# Fitting a minibinder to a UPF0033 domain

Target, a UPF0033 domain-containing protein from Pasteurellaceae: MNLYQLDLMVYSCPLPLLMAKKALAQLPQHATLVISLNMASSADDFELLCEQYGYQWLDCQHDGTRQVITIKK

Starting minibinder, 87 residues: NPHLTKEERNELILREIQEIFEAIPRIISVQSDGGPIESKRRLALILVDAMEYAAVARILALGDFEFLEEVLEIFEEERKRVEKRYQ

Predicted structure:
Amino acid sequence: MNLYQLDLMVYSCPLPLLMAKKALAQLPQHATLVISLNMASSADDFELLCEQYGYQWLDCQHDGTRQVITIKK
Amino acid sequence: NPHLTKEERNELILREIQEIFEAIPRIISVQSDGGPIESKRRLALILVDAMEYAAVARILALGDFEFLEEVLEIFEEERKRVEKRYQ
Repeated sequence: MNLYQLDLMVYSCPLPLLMAKKALAQLPQHATLVISLNMASSADDFELLCEQYGYQWLDCQHDGTRQVITIKK
Repeated sequence: NPHLTKEERNELILREIQEIFEAIPRIISVQSDGGPIESKRRLALILVDAMEYAAVARILALGDFEFLEEVLEIFEEERKRVEKRYQ
């Protein structure tokens, strides 16, 4: 299992998306990346990133204060 | 803030950068079959590189090239610190 987690709740655009993009480019094949974001961040941007680079969008959950996105490389 | 001097603005940018550097160990978590220390080092360096990219873009938009040189040196020092933290 190769699970990588980033708690990016305190950061705002463009830093979380840039970190996710760079992490996915350099992480091992088949790695799972779980990202926690505040509600001000746009989950749609991360879904578009997955479509552009062929990563698997596995899950997106939110509880009113945070969004948790799961992506597989 | 429209009332900030150049020096006050730059000090705030440096403070933001330092806060992210201090947060790196807390914001990452790795469960890896192969080597959690190496995997954490790799991810931490990736985050430092992403921050540098964002900081460079911001400072170039401000046109402050002397400050940019200072910031690039700060990021090189942080990479050294990350290497020592995860050796």

The site combines a target strand (Leu3 to Asp7), a loop carrying Val10 and Tyr11, and a helix presenting Leu15, Leu18, Met19, Lys22, Ala23 and Gln26. The binder pairs a strand with the target's strand, sets its first helix beside the loop and lays its second helix against the target's helix.

All structures and binding outcomes here are predictions, and nothing is measured. Each variant is made from, and compared with, the best design so far, called the incumbent. Mutations are always in the binder.

## The strand pairing and its flanking helices

What follows from changing Ile27 to Ala, at the end of the first helix?

The variant ranks far better and becomes the incumbent. Ile27 rests against target Asp7 and Tyr11; alanine gives up that packing but keeps the backbone hydrogen bond to Asp7. Binder Ile20 gains a backbone hydrogen bond to target Tyr11, which binder Met51 now touches too, although some contacts with the target strand disappear. A smaller side chain may let the target loop settle against the binder.

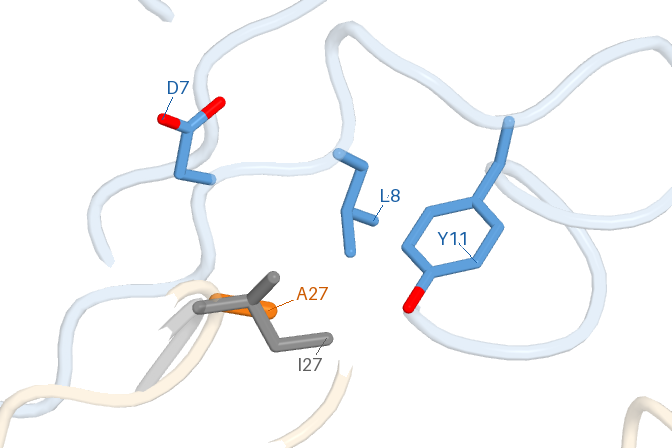
Ile27 to Ala beside target Asp7, Leu8 and Tyr11, with the old side chain gray, the new one orange and target residues blue. Here and below, any dashes link polar atoms that lie close in one sampled model; the description keeps to bonds found in a majority of the models.

How does Leu43 to Val, in the second helix, fare?

It is predicted to impair binding severely. Leu43 leans on target Tyr4, whereas the valine variant cannot be placed reliably on the target. Valine is shorter and, being branched next to the backbone, less suited to a helix; either property could matter.

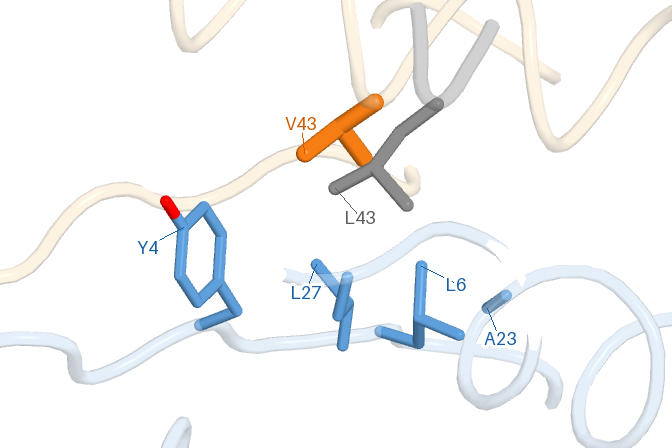
Leu43 to Val, with target Tyr4, Leu6, Ala23 and Leu27.

Farther along that helix, what does Tyr53 to Glu do?

The mutation is predicted to improve binding and is carried forward. In the incumbent, Tyr53 contacts target Leu18. Glutamate keeps that contact, lies along target Lys22 and forms a salt bridge with it. Elsewhere, binder Ile20, Ala23 and Leu47 gain contacts with target Leu15, Tyr11 and Leu6, respectively. A smaller polar residue that reaches both the leucine and the lysine seems to suit this spot.

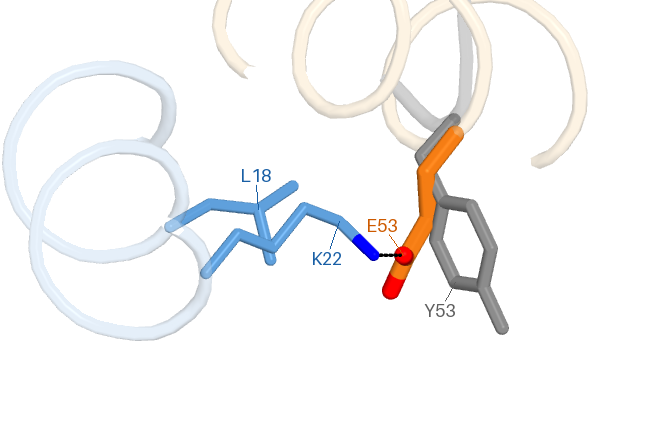
Tyr53 to Glu next to target Leu18 and Lys22.

What about Ser39 to Glu, early in the second helix?

The ranking hardly moves, so serine stays. Ser39 only grazes target Tyr4, while glutamate lies against it and makes a hydrogen bond. The cost of ordering a flexible, well-hydrated side chain may cancel the gain.

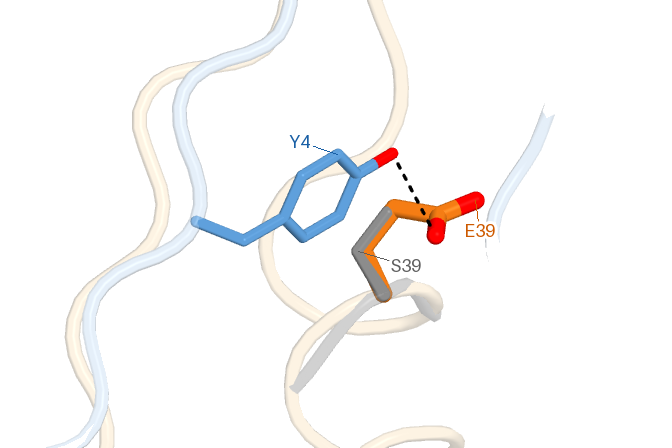
Ser39 to Glu beside target Tyr4.

How do Ala27 to Arg and, in the third helix, Glu73 to Arg perform together?

The pair is computed to be strongly unfavorable. Arg27 retains the backbone bond to target Asp7, adds a salt bridge to it and touches target Val10. However, binder Ile20 loses its hydrogen bond to target Tyr11 and its contact with Leu15, and binder Ala23 slips off that tyrosine. Position 73 has no consistent target contact in either form. Bulk at 27 is the likelier cause, though this variant cannot separate the mutations.

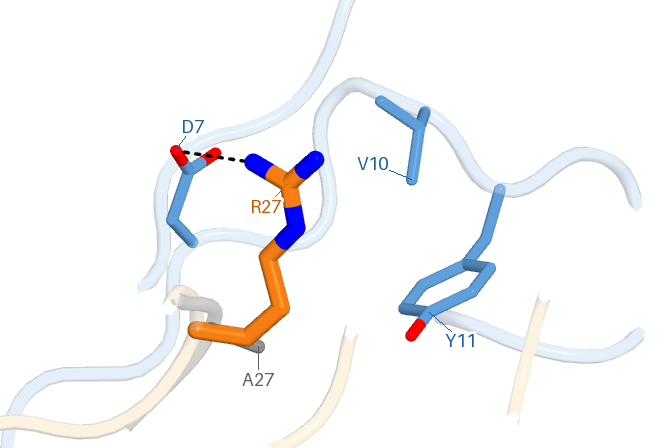
Ala27 to Arg, with target Asp7, Val10 and Tyr11.

Does Arg26 to Asn, in the first helix, change anything?

Predicted binding is essentially unchanged, and the incumbent stands. Both residues merely brush target Asp7, so the arginine's charge apparently contributes little despite the nearby acid.

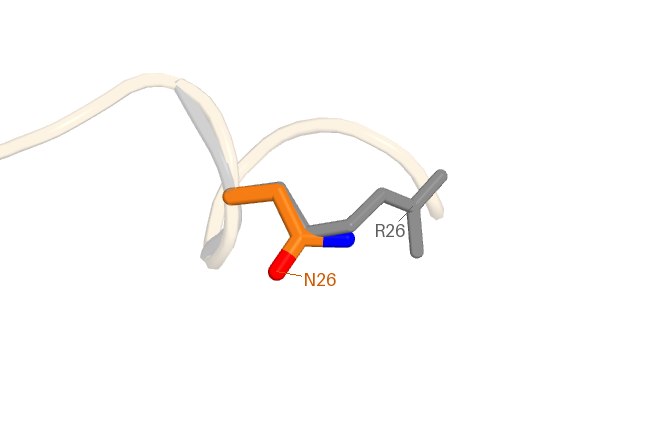
Arg26 to Asn, with no target residue near enough to be drawn.

## The helix face and the edges of the site

What is the effect of Ala50 to Trp, in the middle of the second helix?

This variant ranks far worse. The methyl group of Ala50 nestles among target Leu18, Met19 and Lys22. With tryptophan, no dependable arrangement of the complex emerges, probably because the large ring cannot fit where the helices approach so closely.

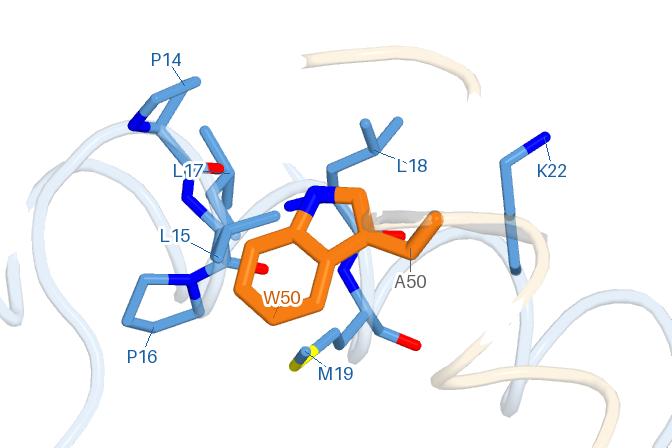
Ala50 to Trp laid onto the earlier design's pose, near target Leu15, Leu18, Met19 and Lys22.

What happens when Ile24 to Tyr, in the first helix, accompanies Ile46 to Ala, in the second?

The two are computed to be about neutral, and neither is kept. Ile24 scarcely reaches target Tyr11, while Tyr24 makes a backbone hydrogen bond to it. Ile46 spans target Lys22, Ala23 and Gln26; alanine touches only the lysine. The binder gains hydrogen bonds to target Asn2 and a contact between its Leu43 and target Ala23, but its Ile20, Ala23 and Met51 each lose an interaction with target Tyr11. Gains and losses may offset each other.

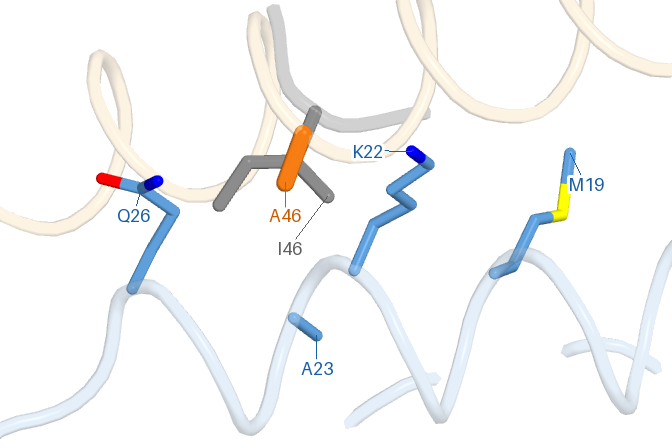
Ile46 to Ala facing target Met19, Lys22, Ala23 and Gln26.

How does the design respond to Asp33 to Trp, in the loop after its strand, plus Asp49 to Gln, in the second helix?

The combination is predicted to diminish binding. Tryptophan touches target Met1, as aspartate does. Asp49 has only a glancing contact with target Lys22, whereas glutamine rests on it and hydrogen-bonds to target Gln26. Binder Met51 loses target Leu15. These contacts do not clearly explain the decline, and neither mutation can be singled out.

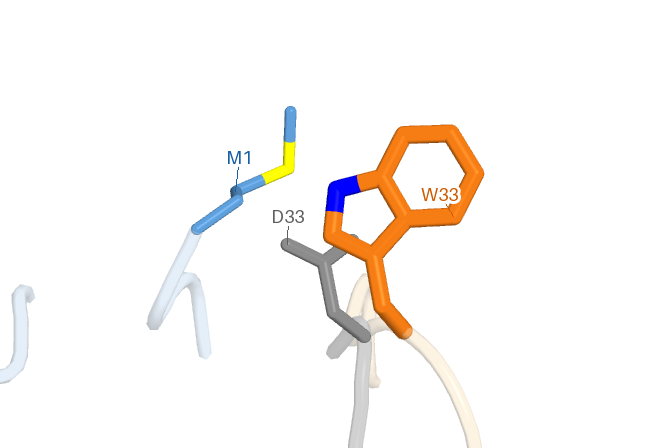
Asp33 to Trp beside target Met1.

What if Ala27 to Arg is paired with Glu53 to Gln?

The result ranks far below the incumbent. Gln53 still touches target Leu18 but replaces the salt bridge to Lys22 with a hydrogen bond. Arg27 again bridges to target Asp7 and reaches Val10, and binder Ile20 and Ala23 lose the same contacts as before. The repeated pattern suggests that arginine unsettles the first helix's fit, although it is never tested alone.

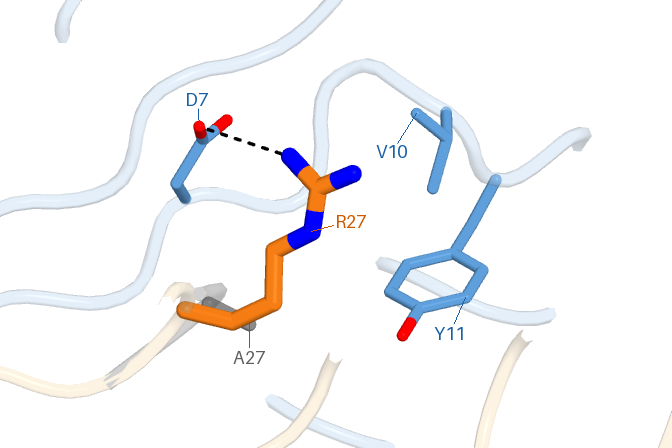
Ala27 to Arg near target Asp7, Val10 and Tyr11.

And what if Ile46 to Ala comes with Ile20 to Gly, in the first helix?

Together they are predicted to boost binding, and both enter the incumbent. Gly20 gives up packing against target Tyr11 and Leu15 but preserves the backbone hydrogen bond to Tyr11. Ala46 again touches only target Lys22, while binder Leu43 gains target Ala23 and Leu27. Binder Ala23 and Met51 lose target Tyr11, and binder Ala50 loses target Lys22. Trimming both side chains may let the helices seat differently, but the contacts offer no full explanation, and the credit belongs to the pair.

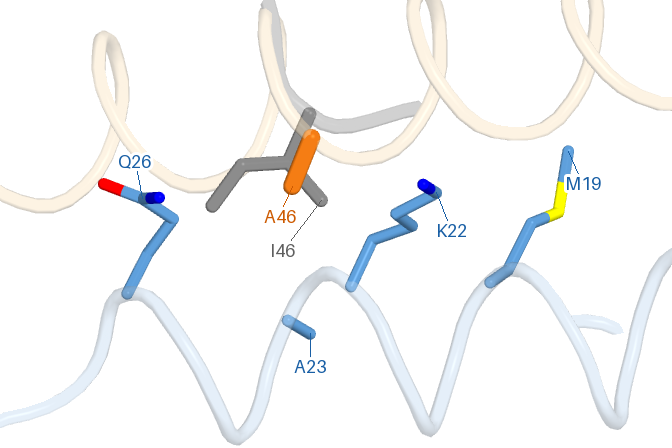
Ile46 to Ala, with target Met19, Lys22, Ala23 and Gln26.

## The hydrophobic center and the target loop

What comes of Arg42 to Leu with Leu47 to Met, both in the second helix?

The variant ranks level with the incumbent and is set aside. Leu42 settles against target Gln26, which arginine hardly reaches. Met47 keeps leucine's contact with target Met19 but trades target Leu6 for Tyr11, while binder Leu43 picks up Leu6. Nonpolar packing seems to be rearranged with little net effect.

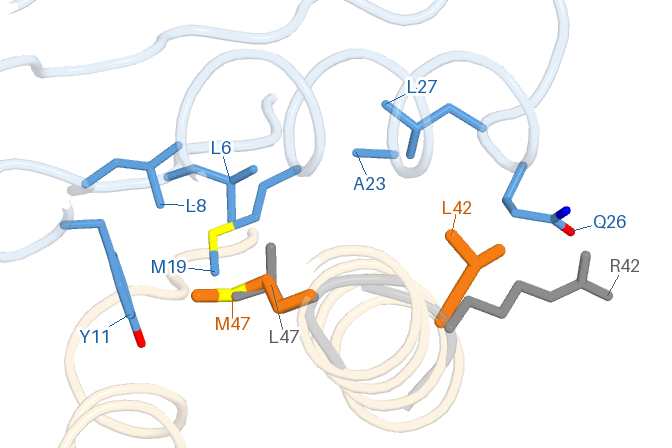
Leu47 to Met and Arg42 to Leu, with target residues including Leu6, Tyr11, Met19 and Gln26.

How does Leu47 to Ile compare?

It makes no appreciable difference to predicted binding, so leucine remains. Isoleucine holds on to target Met19 and loses Leu6, while binder Ser39 gains target Tyr4 and binder Asp49 and Ala50 gain target Lys22. The position appears to accept several hydrophobic shapes of similar size.

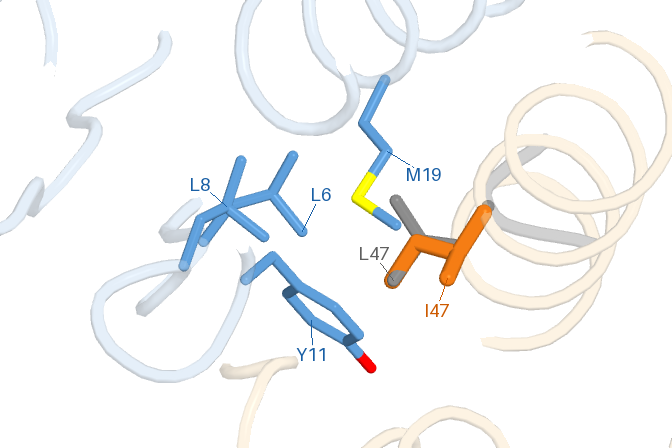
Leu47 to Ile among target Leu6, Leu8, Tyr11 and Met19.

In the binder's first helix, what does Ala23 to Lys bring?

The change is computed to be neutral and is not retained. Alanine skims target Val10 and Tyr11, whereas lysine makes a fuller contact with Val10. This position probably lies at the rim, where a charged tip can stay in water.

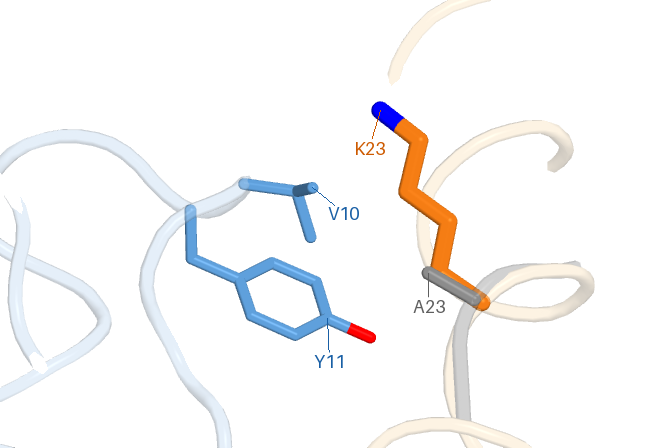
Binder Ala23 to Lys beside target Val10 and Tyr11.

Where does Glu53 to His leave the design?

It ranks about the same, and glutamate stays. Histidine loses the salt bridge but lies against both target Leu18 and Lys22. A negative charge is therefore apparently dispensable here, provided the side chain engages the lysine in another way.

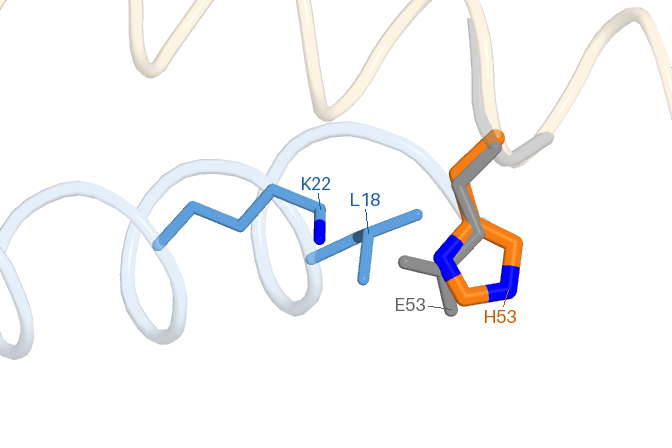
Glu53 to His, with target Leu18 and Lys22.

What is the outcome of Ala50 to Arg?

It is predicted to diminish binding sharply. Arginine keeps alanine's contacts with target Leu18 and Met19 and also reaches Lys22, bringing two positive charges together. Binder Leu43, Leu47 and Glu53 lose target Leu27, Leu6 and Leu18, respectively. Repulsion may contribute, but the tryptophan result points to bulk as the shared problem.

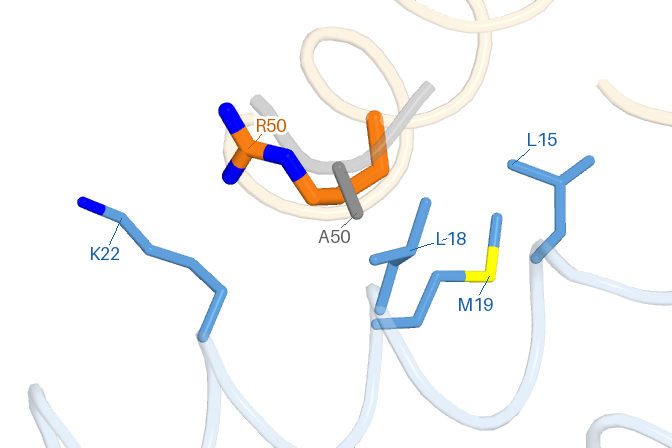
Ala50 to Arg among target Leu15, Leu18, Met19 and Lys22.

How do Ala27 to Ser and Leu47 to Arg fare as a pair?

They are computed to be highly unfavorable. In the incumbent, Ala27 bonds to the backbone of target Asp7, and Leu47 sits against target Leu6 and Met19. The variant yields no trustworthy placement from which to read new contacts. Burying a charge in that hydrophobic patch is a plausible cause, but serine may share the blame.

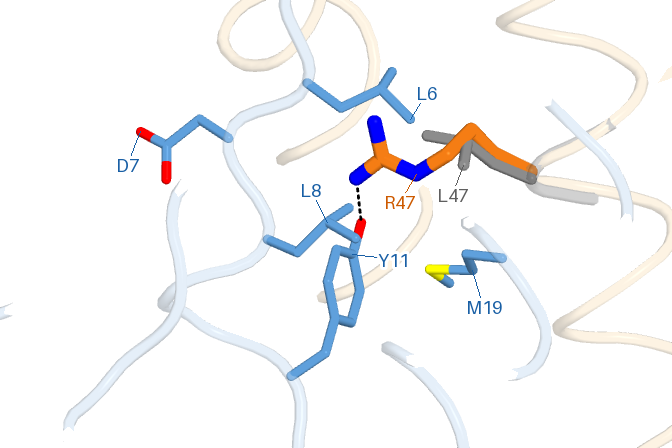
Leu47 to Arg, with target Leu6, Asp7, Leu8, Tyr11 and Met19.

What does binder Ala23 to Phe do?

Predicted binding holds steady, and the incumbent is unchanged. The ring turns alanine's faint contacts with target Val10 and Tyr11 into definite packing, and binder Asp49 gains target Lys22. As with lysine, more contact here brings no evident advantage.

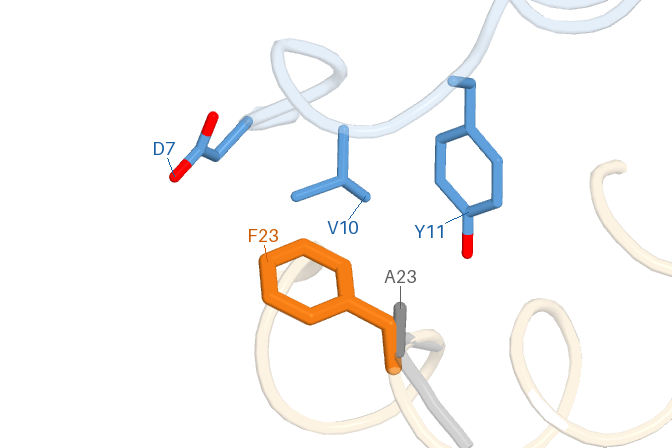
Binder Ala23 to Phe near target Asp7, Val10 and Tyr11.

## The whole interface

The best design ranks far better than the start and carries Ile20 to Gly, Ile27 to Ala, Ile46 to Ala and Tyr53 to Glu. Its interface is predicted with confidence.

Final sequence: NPHLTKEERNELILREIQEGFEAIPRAISVQSDGGPIESKRRLALALVDAMEEAAVARILALGDFEFLEEVLEIFEEERKRVEKRYQ

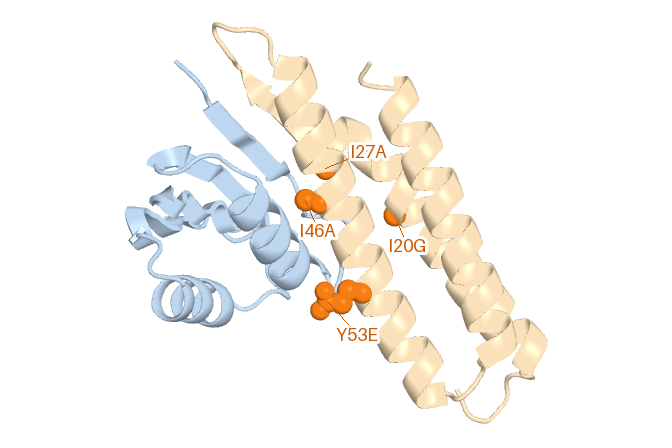
The final complex, with the target pale blue, the binder pale orange and side chains that differ from the start as orange spheres.

The predictions favor a binder anchored by backbone hydrogen bonds, from its residues 27, 29 and 31 to target Asp7, Gln5 and Leu3, and from its residue 20 to target Tyr11. Beside these lies a hydrophobic center: binder Leu43 against target Ala23 and Leu27, binder Met51 against target Leu15 and Met19, and leucine, isoleucine or methionine at 47 against target Met19.

They also favor small side chains at close approaches: alanine at binder positions 27 and 50, and Gly20 with Ala46 as a pair. At 53, glutamate or histidine suits target Leu18 and Lys22, while the substitutions tried at binder positions 23, 26 and 39 matter little. They disfavor bulk at 50 and valine at 43 and, on the evidence of paired mutations, arginine at 27 or 47. On this target, an added contact or salt bridge is not expected to help if it disturbs the surrounding fit.